# Shaping a nanobody against the enamine deaminase RidA

A glutamate projects from a helix of RidA, an enamine deaminase from a Rhodospirillaceae bacterium, and meets both charged and nonpolar side chains of a designed nanobody. All structures here are computed, and every change in binding is a prediction, not a measurement.

Target sequence: MFDPMNPEGVAPPARKYIHTMTVPSGYKLLSISGQVGTLPDGSIPDGIEAQTEAAWANCLKCLEAHDMGMENVYKVVQYLTDPRHRDAHFAIRDRYLGDHNPTSTLLFISALAQPEMLVEVEVFAAGPQ

Starting nanobody: EVQLQASGGGLVQAGGSLRLSCAASGSIYDIIRMAWYRQSPGKERELVAKSAEGKTRYADSVKGRFTISNDAAKNTVDLQMNSLKPEDTAVYYCNALPFVLERGTYYVLDVWGQGTQVTVSS

Numbering runs sequentially along each chain, not by an antibody scheme. That glutamate, target Glu64, forms salt bridges with binder Arg33 and Lys50. Nearby, target Asp67 pairs with binder Lys50 and Arg57, and target Lys61 with binder Asp30. CDR3, the nanobody's third binding loop, covers target Leu39, Ala57 and Tyr96.

Each step swaps binder residues in the best design so far and is judged against that design.

## Step 1: arginine 57 to threonine

Threonine at this CDR2 position is strongly disfavored by the calculation. Arginine forms a salt bridge with Asp67, in a target loop, and the short, uncharged threonine probably cannot replace it. The variant has no reliable binding pose and is discarded.

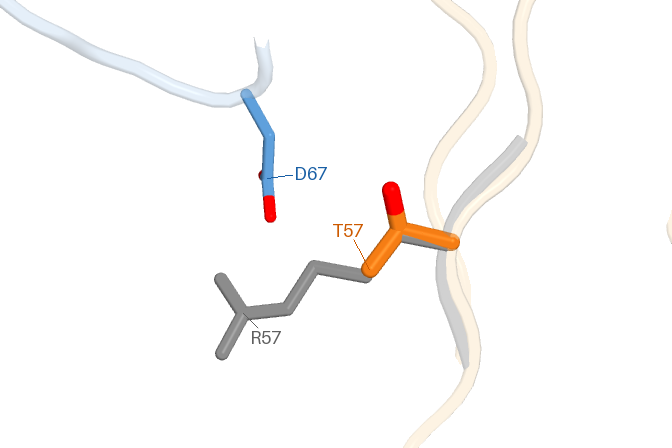
Arginine 57 (gray) to threonine (orange), laid onto the earlier pose beside target Asp67 (blue). These views use one predicted model apiece and draw its polar contacts as dashes; some don't hold up in repeat predictions, and the text doesn't count them.

## Step 2: isoleucine 32 to leucine, lysine 55 to glycine, tyrosine 106 to phenylalanine

Together these swaps are predicted to be very harmful. Originally, Ile32 rests against target Leu60, Lys61 and Glu64, Lys55 grazes target Ala65 and His66, and Tyr106 meets target Leu39. The variant cannot be placed with confidence, and no single swap can be blamed. All are dropped.

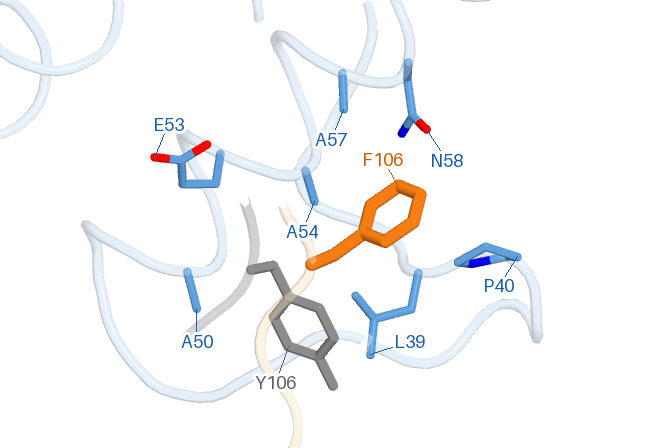
Tyrosine 106 to phenylalanine, with target residues including Leu39, Ala50 and Glu53.

## Step 3: lysine 55 to tyrosine, arginine 57 to serine, valine 108 to isoleucine

This combination is predicted to be highly deleterious and is set aside, with no dependable pose. Losing the bridge to target Asp67 is a plausible cause, as in step 1. However, the peripheral swap at 55 may contribute, as may enlarging Val108, which sits against target Ala57 and Tyr96.

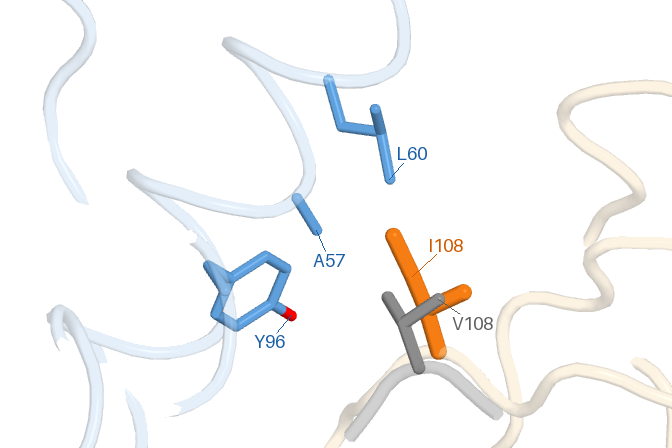
Valine 108 to isoleucine, near target Ala57, Leu60 and Tyr96.

## Step 4: arginine 57 to lysine

Lysine here is predicted to be neutral. Long and positive like arginine, it preserves the packing and salt bridge with target Asp67, suggesting that either basic group serves. Elsewhere, binder Tyr106 gains contact with target Ala50. The starting design stays in place.

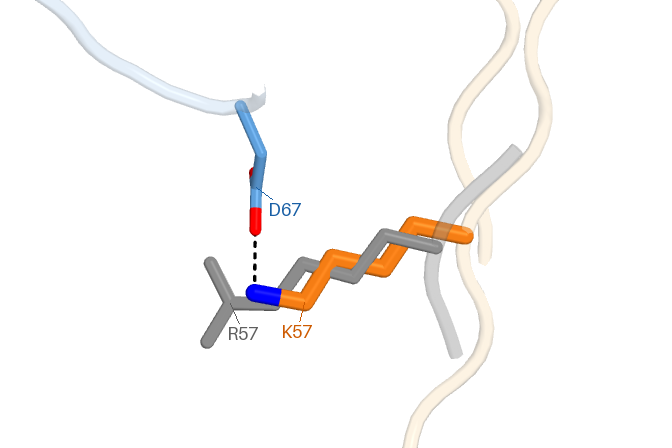
Arginine 57 to lysine, beside target Asp67.

## Step 5: arginine 33 to tyrosine

The calculation heavily disfavors this CDR1 swap. Arg33 lies against target Glu64 and pairs with its charge, whereas the tyrosine variant finds no convincing pose. A rigid, neutral ring is probably a poor partner for the carboxylate, and arginine stays.

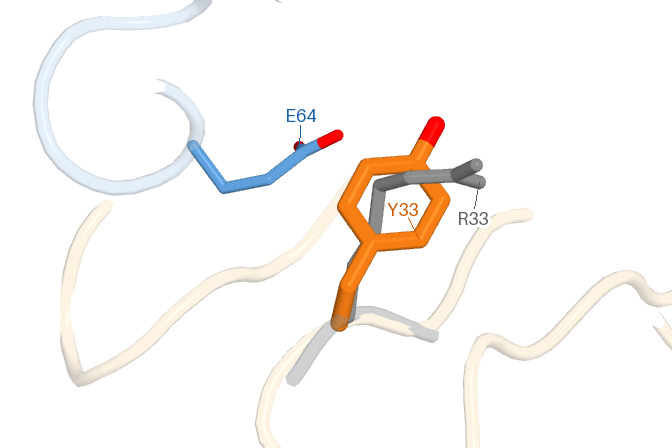
Arginine 33 to tyrosine, laid onto the earlier pose beside target Glu64.

## Step 6: tyrosine 29 to leucine, arginine 57 to glutamine, tyrosine 107 to asparagine

These swaps are predicted to be severely harmful and are not kept. Beforehand, Tyr29 leans on target Pro40, and Tyr107 skims target Glu53, Arg95 and Tyr96. Afterward, the binder's placement is uncertain. Glutamine lacks the charge that pairs with target Asp67, a likely explanation, though not one this step isolates.

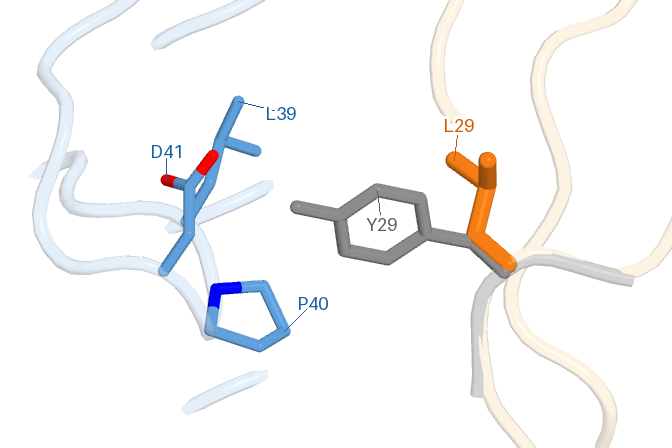
Tyrosine 29 to leucine, overlaid on the earlier pose near target Leu39, Pro40 and Asp41.

## Step 7: phenylalanine 99 to asparagine

Asparagine at this CDR3 position is predicted to be strongly deleterious. Phe99 covers target Leu39 and Ala57, nonpolar surface that a small polar amide would probably bury poorly. No trustworthy pose emerges, and phenylalanine is retained.

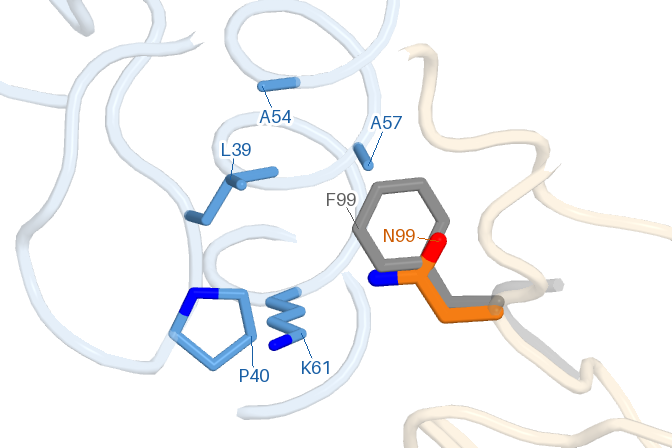
Phenylalanine 99 to asparagine, overlaid on the earlier pose near target Leu39, Ala54 and Ala57.

## Step 8: tyrosine 106 to phenylalanine

Alone, this swap is predicted to be harmless. Without its hydroxyl, the ring still meets target Leu39 and also reaches target Ala50 and Glu53, but there is no clear gain and tyrosine stays. The loss in step 2 therefore probably involves the swap at 32, at 55, or both.

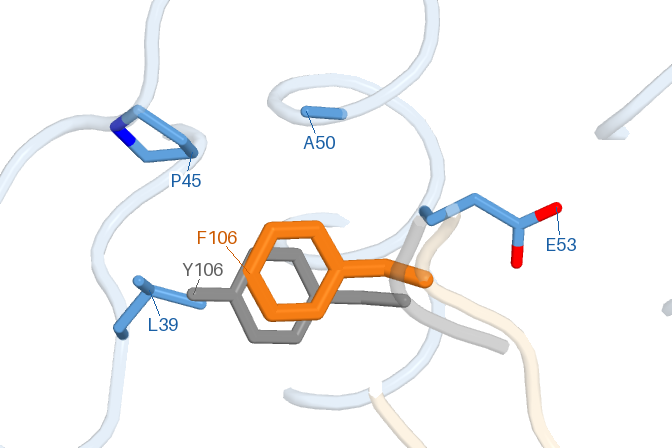
Tyrosine 106 to phenylalanine, among target Leu39, Pro45, Ala50 and Glu53.

## Step 9: tyrosine 29 to phenylalanine, tyrosine 107 to glutamine

The pair is predicted to be beneficial and gives a new best design so far. Phe29 keeps the contact with target Pro40, while Gln107 brushes target Glu53 but no longer Arg95 or Tyr96. Elsewhere, the binder's own Glu53 gains a salt bridge to target Lys61, and binder Tyr106 reaches target Ala50. The interface may have settled differently, but neither swap can take the credit alone.

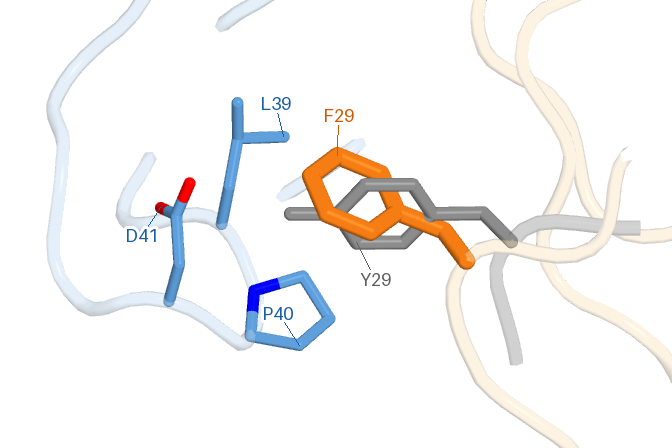
Tyrosine 29 to phenylalanine, near target Leu39, Pro40 and Asp41.

## Step 10: isoleucine 32 to tyrosine, arginine 57 to lysine, leucine 97 to asparagine

This set is sharply disfavored by the calculation and is abandoned, lacking a reliable pose. Lys57 is tolerated in step 4, so suspicion falls on the other positions, where Ile32 and Leu97 both touch target Glu64. Tyrosine may crowd the helix, or asparagine may remove useful nonpolar packing.

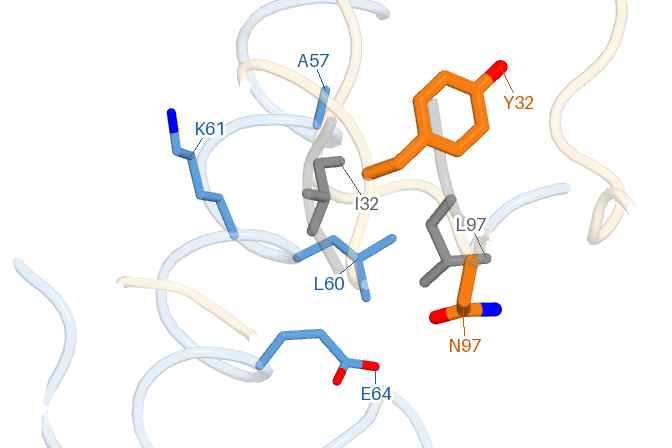
Isoleucine 32 to tyrosine and leucine 97 to asparagine, laid onto the earlier pose by target Ala57, Leu60, Lys61 and Glu64.

## Step 11: arginine 57 to proline

Proline is predicted to be very harmful here. It cannot reproduce the salt bridge to target Asp67 and may also distort the CDR2 backbone. The complex is no longer modelled with confidence, and the swap is rejected.

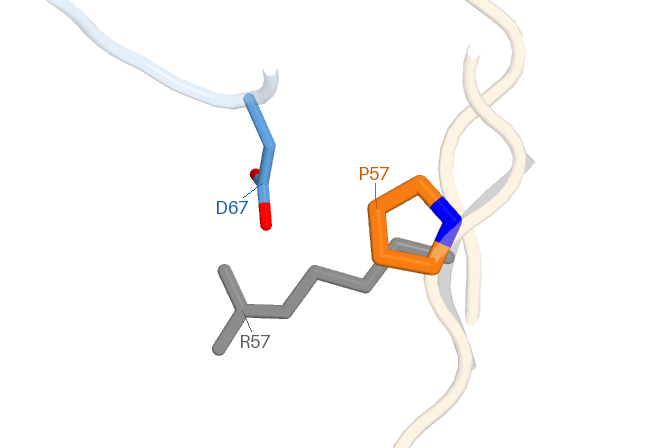
Arginine 57 to proline, overlaid on the earlier pose beside target Asp67.

## Step 12: glutamate 53 to glutamine

This CDR2 swap is predicted to be helpful and is carried forward. Glutamine lies against target Lys61 and Ala65 as glutamate does, but gives up the salt bridge to Lys61. The contacts do not explain the gain; perhaps removing a negative charge eases repulsion from target Glu64 and Asp67.

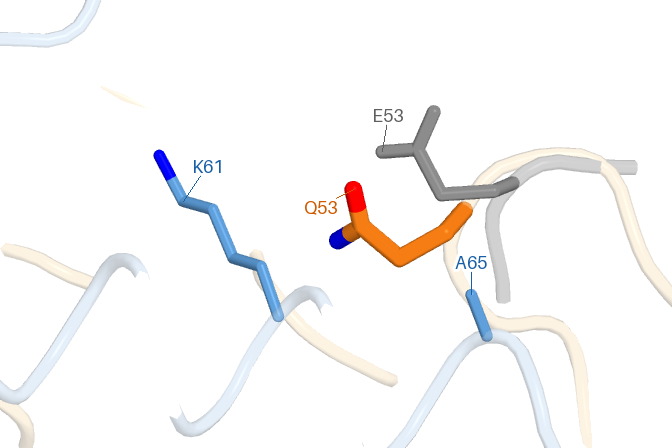
Glutamate 53 to glutamine, beside target Lys61 and Ala65.

## Step 13: arginine 57 to lysine

In the updated design, lysine is again predicted to be neutral. It holds the same contact and charge pairing with target Asp67 as arginine. The best design so far is unchanged.

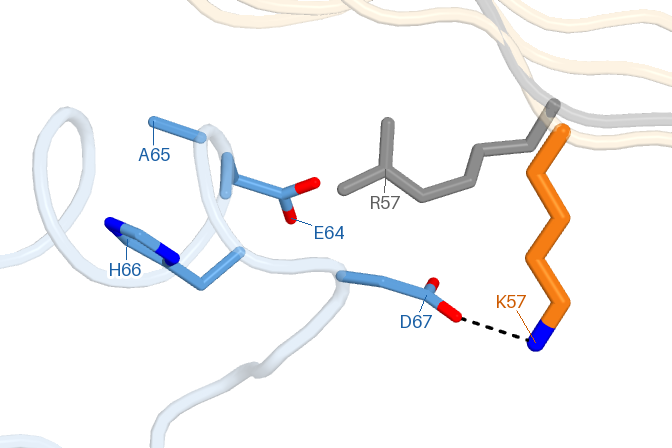
Arginine 57 to lysine, near target Glu64, Ala65, His66 and Asp67.

## Step 14: arginine 33 to lysine, arginine 57 to lysine, tyrosine 106 to leucine

The calculation neither favors nor disfavors this trio, which is not adopted. The lysines maintain the bridges to target Glu64 and Asp67. Leu106 keeps contact with target Leu39 and Ala50, trading target Glu53 for Pro45. Conserving charge and nonpolar packing appears sufficient at these positions.

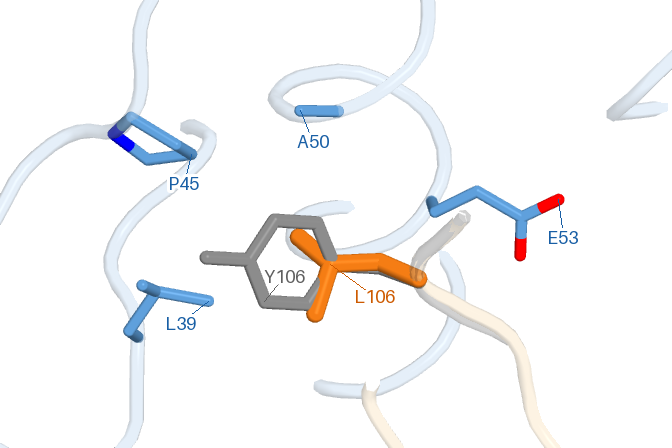
Tyrosine 106 to leucine, among target Leu39, Pro45, Ala50 and Glu53.

## Step 15: phenylalanine 29 to valine

Valine in this CDR1 position is favored by the calculation and is kept. Both side chains rest on target Pro40, so an aromatic ring seems unnecessary. The unchanged contact does not reveal why the smaller residue does better.

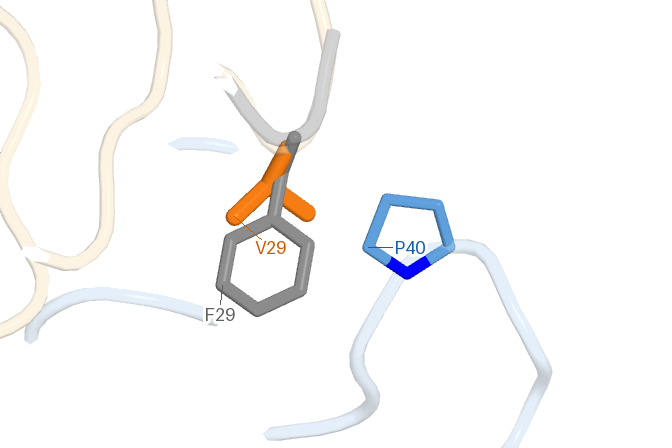
Phenylalanine 29 to valine, beside target Pro40.

## Step 16: arginine 57 to lysine, tyrosine 58 to aspartate, threonine 105 to isoleucine

Together these swaps are predicted to be beneficial, and all are retained. Lys57 preserves the bridge to target Asp67, while positions 58 and 105 make no persistent target contact before or after. Since lysine alone is neutral in earlier steps, the gain probably involves one or both of the other swaps, for reasons the contacts do not show.

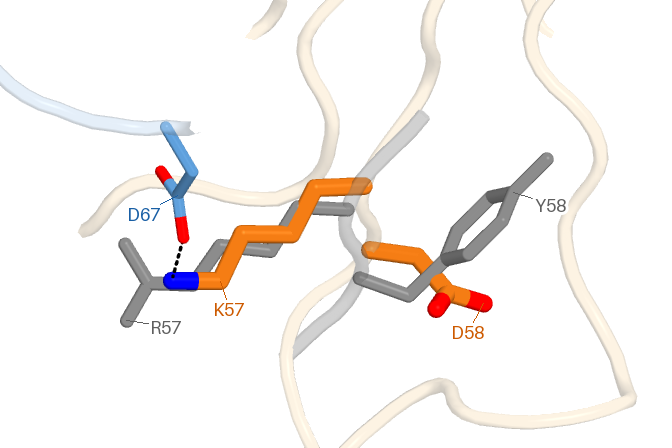
Arginine 57 to lysine and tyrosine 58 to aspartate, with target Asp67.

## What this target wants from a binder

Step 16 gives the best design overall: EVQLQASGGGLVQAGGSLRLSCAASGSIVDIIRMAWYRQSPGKERELVAKSAQGKTKDADSVKGRFTISNDAAKNTVDLQMNSLKPEDTAVYYCNALPFVLERGIYQVLDVWGQGTQVTVSS

It differs from the start by Val29, Gln53, Lys57, Asp58, Ile105 and Gln107. The calculation strongly favors it over the starting nanobody and models its interface confidently.

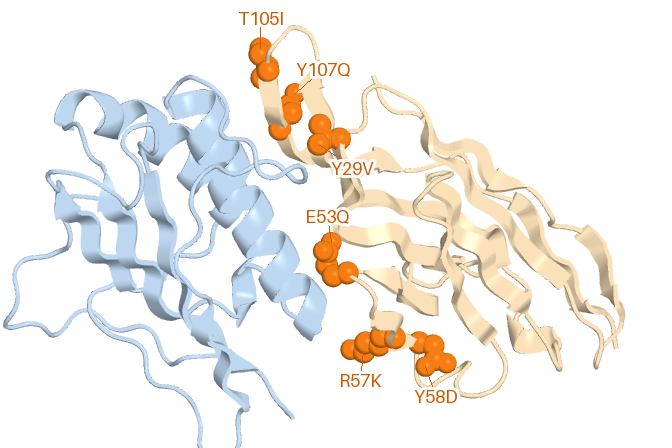
The final complex, with the target pale blue, the binder pale orange and side chains that differ from the start as orange spheres.

The predictions favor long, positive side chains facing target Glu64 and Asp67: arginine or lysine at binder positions 33 and 57. Binder Lys50 joins this network and Asp30 pairs with target Lys61, although neither is tested by a swap.

They also favor nonpolar packing, notably binder Phe99 over target Leu39, Ala54 and Ala57. Valine is preferred to phenylalanine against target Pro40, while binder position 106 accepts tyrosine, phenylalanine or leucine. Binder Ile32, Leu97 and Val108 seem worth preserving, though the evidence comes only from combined swaps.

The calculations argue against uncharged residues at binder positions 33 and 57, and against a small polar residue at 99. At binder position 53 they prefer neutral glutamine to glutamate, even at the cost of a salt bridge.